Substitutions in a minibinder against an archaeal DUF4406 domain-containing protein

The target was a DUF4406 domain-containing protein from Archaea, with the sequence: MKSVFLAGSRKFFDDIEKSVLVLKNNNINVATAGKWDNTQEDSLESEKSALLRAFKEIDRSDIVYIYAVEGHIGKTVAMEIAYAYARKKELIALHEIEDFSAQALISKVIDISELVEYCK

The starting design was a 93-residue minibinder: QSEAEEIAAMSADELKEILKEFIENNPDLFPEEFLENIDLDEISEEFLRDAVFFLSVMREYAVEEGGENVSQEELQILTKAAAAFYLQFVLSQ

Predicted structure:
Amino acid sequence: MKSVFLAGSRKFFDDIEKSVLVLKNNNINVATAGKWDNTQEDSLESEKSALLRAFKEIDRSDIVYIYAVEGHIGKTVAMEIAYAYARKKELIALHEIEDFSAQALISKVIDISELVEYCK
Amino acid sequence: QSEAEEIAAMSADELKEILKEFIENNPDLFPEEFLENIDLDEISEEFLRDAVFFLSVMREYAVEEGGENVSQEELQILTKAAAAFYLQFVLSQ
């Protein structure tokens, strides 16, 4: 069974949380950077902390899944993709990534229900 | 003052000097075409700052945090490779 690190912008928070529950209900190990429930203000220091947590969780995962509706990603997700690729993790996305260079690193484009079947 | 705050305050010239040093010290991580065509003066200050920020986080992760299932020496190689991939994403757009 494959484990998943779920990456995505805060603006997709509700959909990401639902997706985490779907994966967990199917006995799939899933992690996030963990700052979703933190009330701290956005700052470069909070971005650094989130990236360091993300790298630790990426190290422990088989798949990095990019939850990017319509392929929109920010700089933090792009940084996580670069690290995941260097670690030779399987990069999968909800939608085709708008950024051509980042999309070149994506091996599959599938939705959450398809991801559940893939991880089994 | 944190390293993130120091980077936020850096001038474009300071940012370029850091990136130039990284590229010059790690030429094997970049395609030859990239090295021949790179012009940091043509890159926005925002992209330069993002690249330096990522370098800083990668160095800290490689030295202080340690990765799982790899040695610290291997992690240093992998984090440099990740930084080089990101620089190519940002600086070749």

None of these binders was made or assayed, and all structures and binding effects are computed predictions.

The first variant carried Gly67Arg, at a binder loop residue that only grazed target Asp59. It was predicted to adhere less well, and the starting sequence remained the working design. The arginine found no stable partner, while binder Phe89 moved from target Ala82 and Leu105 toward Asp99. The loop may have needed the flexibility of glycine.

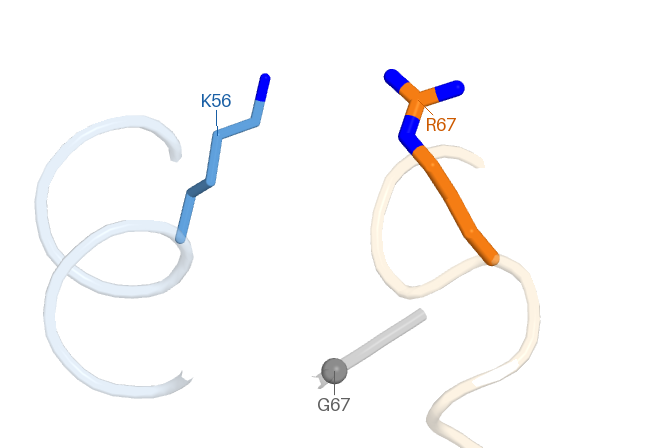
Gly67Arg near target Lys56, with the old binder overlaid on the new pose; the old residue is gray, the new one orange and the target's residues blue. Each close-up shows one of several predicted models, with close polar atoms joined by dashes; only those that persist from model to model count as bonds in the text.

Ser2Ala+Asp50Gln+Glu60Leu altered a serine hydrogen-bonded to target Glu45 and two acids in helix 4 that formed salt bridges with target Lys75 and Lys48, respectively. The combination was classed as strongly reducing predicted affinity, and no reliable bound arrangement emerged. The loss of polar pairings was a plausible cause, though no single substitution could be blamed.

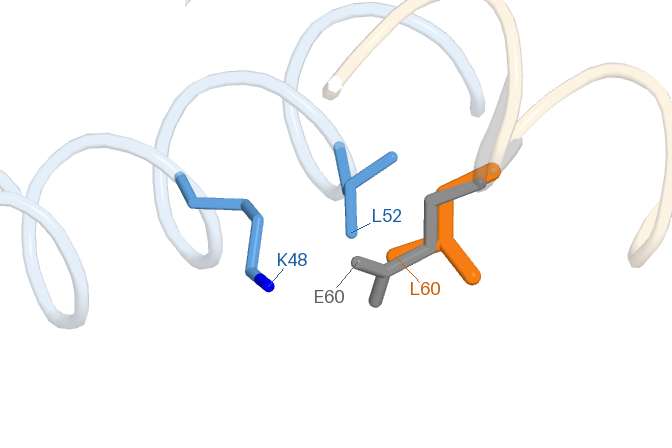
Glu60Leu with target Lys48 and Leu52.

Val57Met changed a helix 4 residue nestled among target Lys48, Leu51, Leu52 and Phe55. Swapped into the working design, it severely impaired modelled binding. The binder could no longer be placed with confidence, suggesting that the hollow was too shallow for a long side chain.

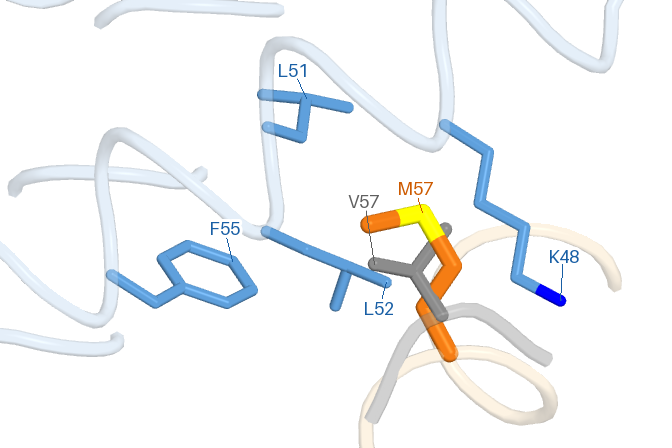
Val57Met among target Lys48, Leu51, Leu52 and Phe55.

Glu68Trp replaced a loop residue that formed a salt bridge with target Arg60 and a backbone hydrogen bond with Arg87. All told, this variant was expected to bind much more weakly. The tryptophan merely brushed target Asp59 and Arg87, and binder Tyr61 lost its hydrogen bonds to the target backbone. A bulky, uncharged ring probably suited this charged edge poorly and disturbed its neighbours.

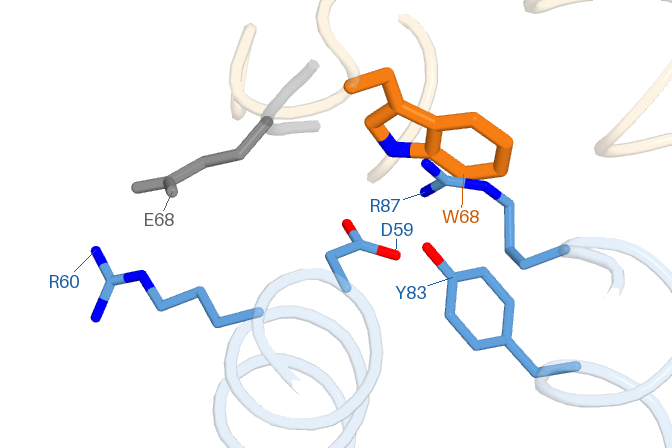
Glu68Trp with target Asp59, Arg60, Tyr83 and Arg87.

Tyr86Arg lay in helix 5, where the tyrosine rested on target Ala78 and Met79. Its introduction badly compromised computed affinity and left no dependable complex. It likely put a positive charge on a nonpolar patch, close to the similarly charged target Lys75.

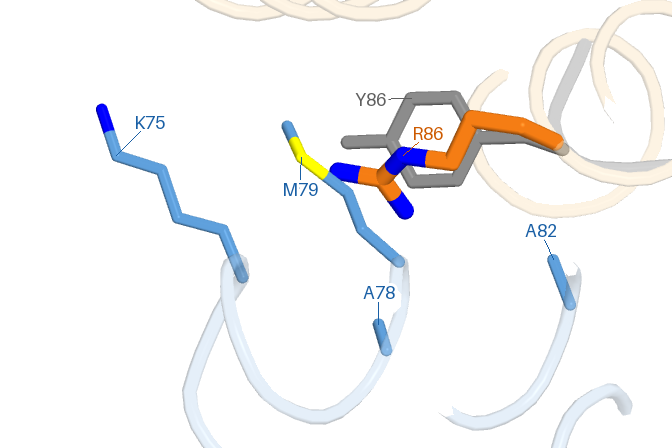
Tyr86Arg with target Lys75, Ala78, Met79 and Ala82.

Ala4Val+Tyr61Glu involved an alanine in helix 1, against target Leu44 and Glu45, and a tyrosine in helix 4. The latter lay across target Leu52, Phe55, Lys56, Asp59 and Tyr83, hydrogen-bonding to Asp59 and the backbone of Phe55 and Lys56. The pair made the binder far less adherent in the prediction. The binder shifted, Val4 additionally reached target Lys48, and Glu61 retained only Tyr83. Losing the ring and placing an acid near Asp59 seemed the likelier cause, although the valine was not tested alone.

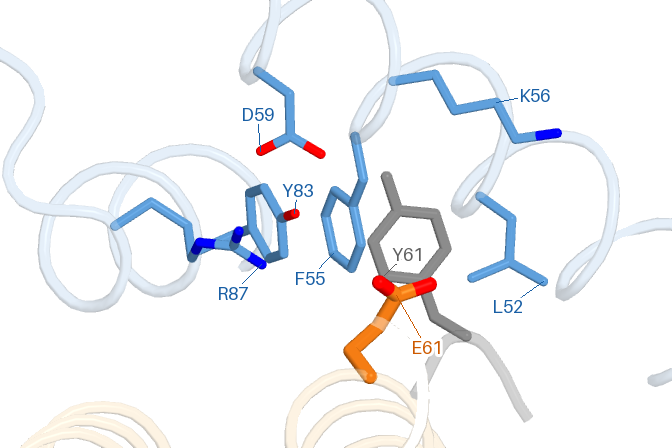
Tyr61Glu with target Leu52, Phe55, Lys56, Asp59, Tyr83 and Arg87.

Tyr61Glu+Glu68Gly+Phe89Ala altered the same tyrosine, the loop partner of target Arg60, and a helix 5 ring lying on target Ala82, Ser101 and Leu105. This set fell into the strongly affinity-reducing class of predictions, with no credible binding geometry. Removing two aromatic side chains and a salt bridge together presumably cost too much of the interface.

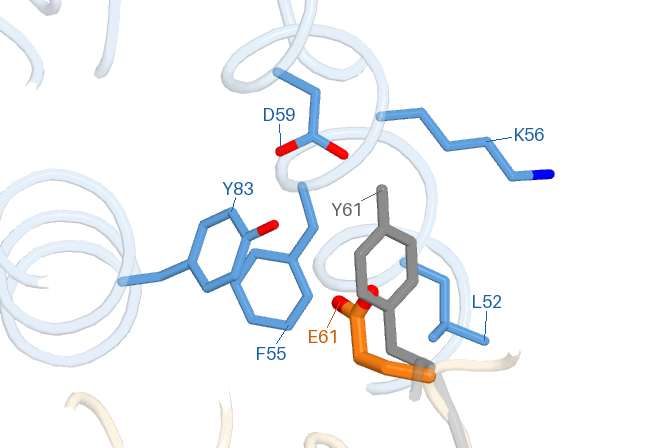
Tyr61Glu, overlaid on the earlier design's pose, with target Leu52, Phe55, Lys56, Asp59 and Tyr83.

Glu65Gly changed a loop residue that formed a salt bridge with target Lys56. Placed in the working design, it boosted predicted binding and was carried forward. The glycine made no lasting contact, so the contacts did not explain the gain. An exposed salt bridge often contributes little, and glycine may have eased the turn after helix 4.

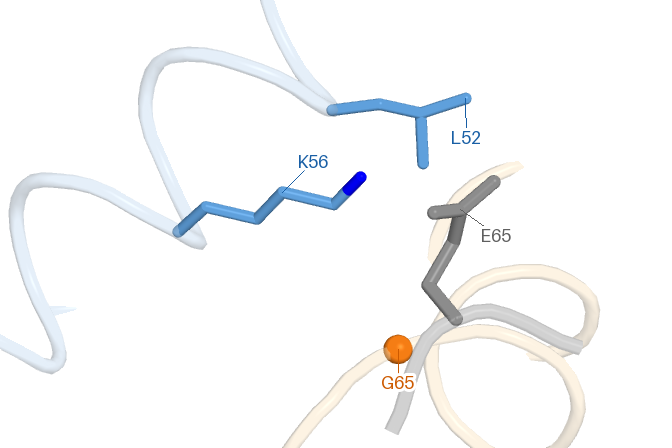
Glu65Gly near target Leu52 and Lys56.

Gly67Ser returned to the loop glycine that skimmed target Asp59. On balance, the variant was computed to bind more weakly and was set aside. Serine touched Asp59 just as lightly. Since both a small and a large side chain had fared worse here, the loop probably favored a backbone shape most accessible to glycine.

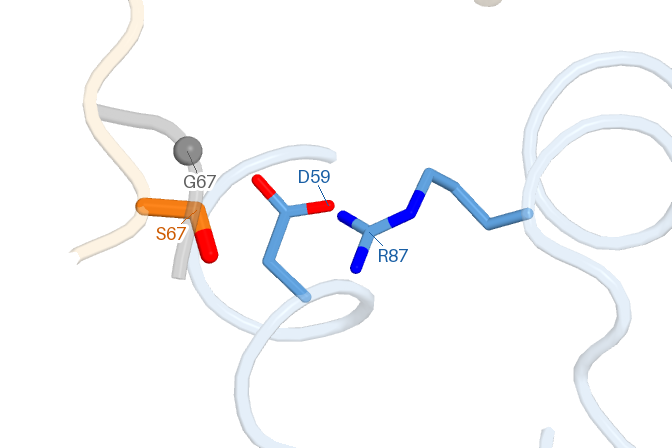
Gly67Ser with target Asp59 and Arg87.

Val57Leu revisited the valine enclosed by target Lys48, Leu51, Leu52 and Phe55. It lowered predicted affinity, though less than methionine had. Leucine met the same residues, so the extra bulk gained no new partner and may have crowded a site that valine already filled.

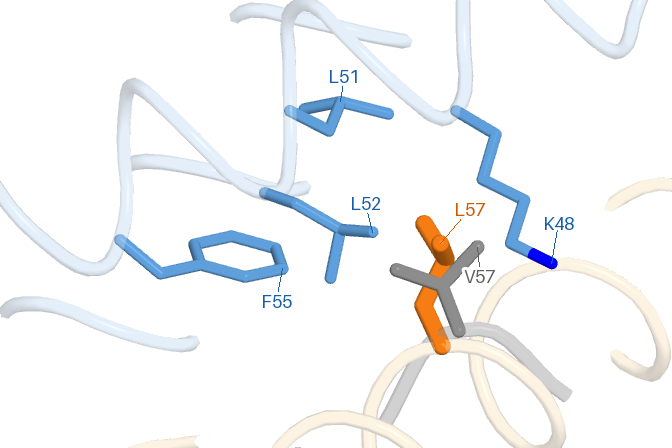
Val57Leu among target Lys48, Leu51, Leu52 and Phe55.

Ala8Glu+Asn69Asp+Phe85Tyr combined a helix 1 residue at the fringe of target Leu44, a loop residue with no steady partner, and a helix 5 ring against target Tyr85 and Ala86. Together they made the modelled binder hold more tightly, and this became the working design. Glu8 settled against target Leu44, Asp69 formed a salt bridge with Arg87, and the new tyrosine also reached target Ala82, although binder Tyr61 lost its hydrogen bond to the Phe55 backbone. Any of the added contacts could have helped.

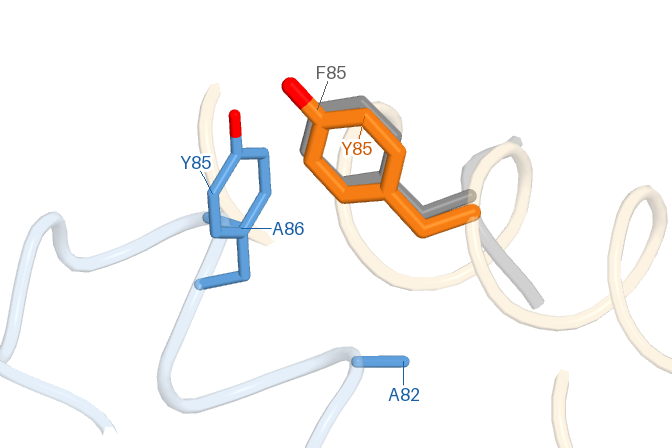
Phe85Tyr with target Ala82, Tyr85 and Ala86.

Tyr85Phe reverted only the binder tyrosine, which touched target Ala82, Tyr85 and Ala86. The prediction classed it as roughly affinity-neutral, and the tyrosine was retained. Phenylalanine gave up the Ala82 contact but kept the others. The hydroxyl thus appeared dispensable, pointing to Ala8Glu, Asn69Asp or both as the source of the preceding gain.

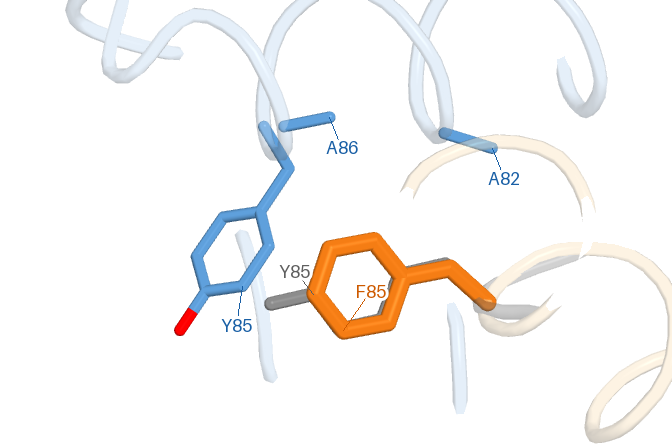
Tyr85Phe with target Ala82, Tyr85 and Ala86.

Glu60Ala+Tyr85Trp changed the glutamate paired with target Lys48 and, again, the ring on target Ala82, Tyr85 and Ala86. Swapped in, the pair strengthened computed binding and gave the new working design. Ala60 scarcely met Lys48, while Trp85 kept target Ala82 and turned toward Ser101, Ala102 and Leu105, with binder Phe89 leaving Ser101 and Ala102. The larger ring may have covered this mostly nonpolar surface better, but neither substitution was isolated. The Lys48 salt bridge was evidently not essential here.

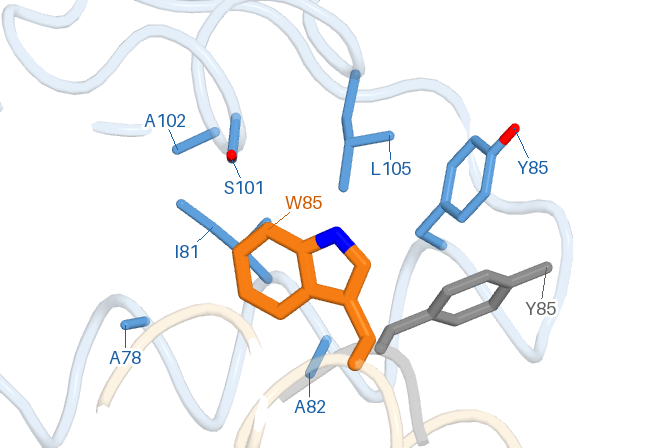
Tyr85Trp with target Ala78, Ile81, Ala82, Tyr85, Ser101, Ala102 and Leu105.

Glu8Ala+Phe53Tyr+Tyr61Glu altered the glutamate on target Leu44, a helix 4 ring surrounded by target Leu44, Glu47, Lys48, Leu51 and Met79, and the tyrosine hydrogen-bonded to Asp59. Overall, the variant was predicted to bind far more weakly, and its placement was uncertain. Every variant containing Tyr61Glu had fared very poorly, which implicated that substitution, though a hydroxyl at the enclosed position 53 may also have been costly.

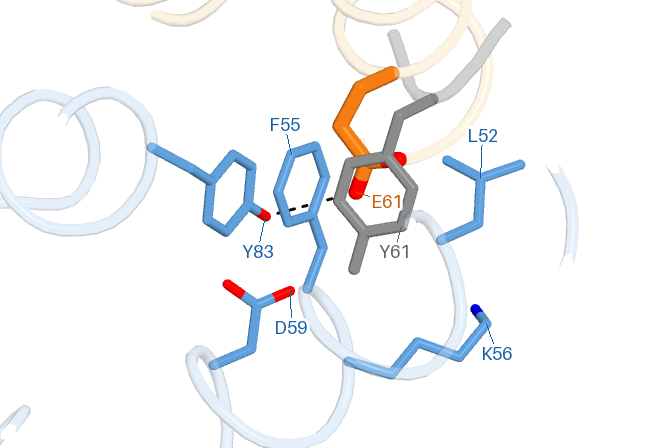
Tyr61Glu with target Leu52, Phe55, Lys56, Asp59 and Tyr83.

Glu8Lys+Phe53Leu changed two residues that both leaned on target Leu44, the phenylalanine also reaching Leu51 and Met79. With these introduced, expected affinity dropped sharply. Lys8 still lay against Leu44, but Leu53 made only glancing contact with target Leu44 and Glu47. Leucine was probably too small for the space the ring had filled, although the charge reversal could have contributed.

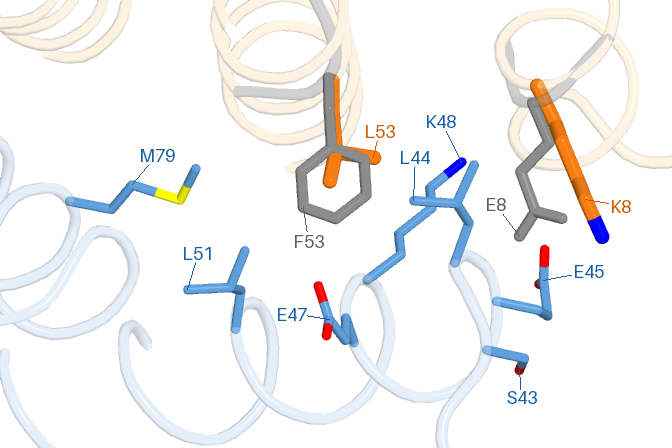
Phe53Leu and Glu8Lys with target Ser43, Leu44, Glu45, Glu47, Lys48, Leu51 and Met79.

Asp50Glu+Val57Gln+Trp85Val involved the partner of target Lys75, the valine beside target Leu51 and Phe55, and the tryptophan spanning target Ala82 to Leu105. The resulting binder was modelled as much less adherent, with no trustworthy complex. A longer, polar residue in the valine's hollow and the loss of the large ring were both likely liabilities, but their effects could not be separated.

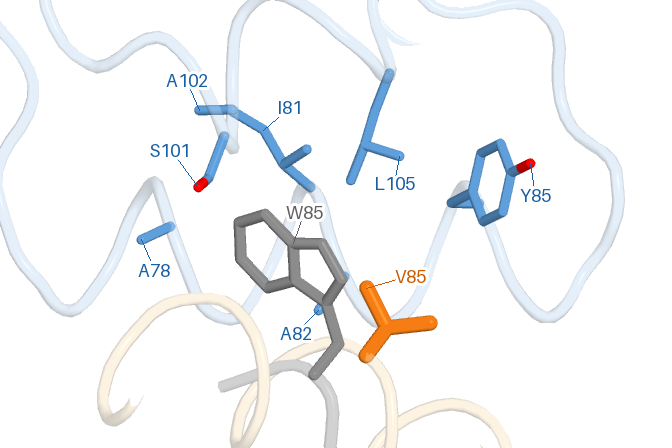
Trp85Val with target Ala78, Ile81, Ala82, Tyr85, Ser101, Ala102 and Leu105.

Asp50Leu+Phe53Glu+Phe89Ile replaced the same aspartate, the ring between target Leu44 and Met79, and a phenylalanine that by then rested on target Ile73, Ala78 and Asp99. The predicted effect was strongly affinity-reducing, and no bound position was well supported. The set removed the acid facing Lys75 and put a charge into a largely nonpolar site near target Glu47, either of which might have sufficed.

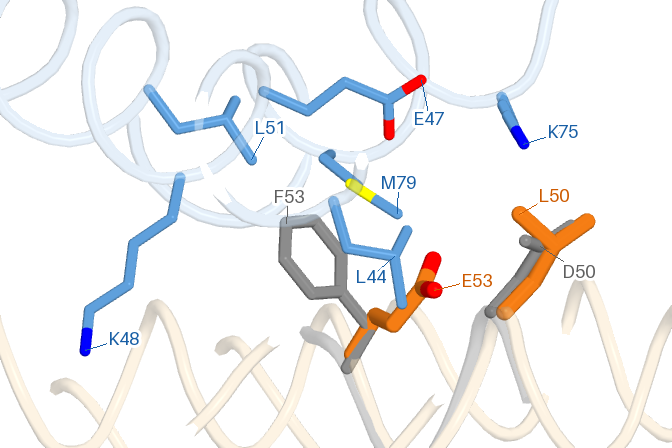
Phe53Glu and Asp50Leu, overlaid on the earlier design's pose, with target Leu44, Glu47, Lys48, Leu51, Lys75 and Met79.

The best design overall therefore differed from the start by Ala8Glu+Glu60Ala+Glu65Gly+Asn69Asp+Phe85Trp. It was predicted to bind far better, with a confidently modelled interface, and had the sequence: QSEAEEIEAMSADELKEILKEFIENNPDLFPEEFLENIDLDEISEEFLRDAVFFLSVMRAYAVEGGGEDVSQEELQILTKAAAAWYLQFVLSQ

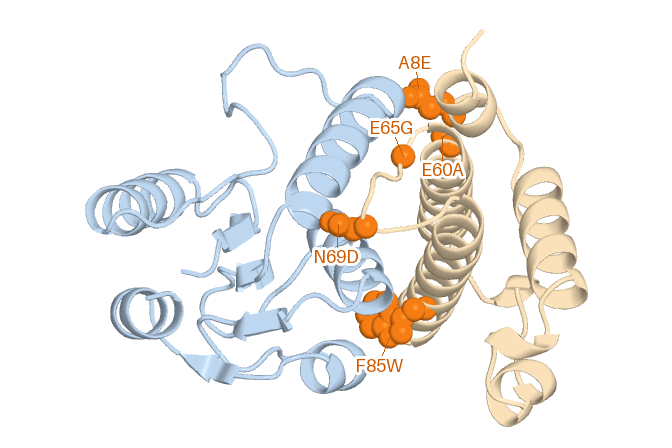
The final complex, with the target pale blue, the binder pale orange and the side chains that differ from the start as orange spheres.

The predictions favored a nonpolar, aromatic-rich face on binder helices 4 and 5. In helix 4, this meant phenylalanine at 53 against target Leu44, Leu51 and Met79, a compact valine at 57 against Leu52 and Phe55, and tyrosine at 61 to combine packing with a hydrogen bond to Asp59. Binder Phe54 and Met58, never varied, covered target Phe55 and its neighbours. In helix 5, the favored design had large rings at 85, 86 and 89, with tryptophan at 85 reaching target Ala102 and Leu105.

At the margins, the predictions favored glycine at binder positions 65 and 67 and glutamate at 68, and more tentatively acids at 8, 50 and 69, although the salt bridge from Asp69 did not persist in the final model. The salt bridges to target Lys48 and Lys56 were expendable. They argued against lengthening residue 57, shrinking the aromatic anchors, adding bulk to the loop, or placing charges at 53, 61 or 86.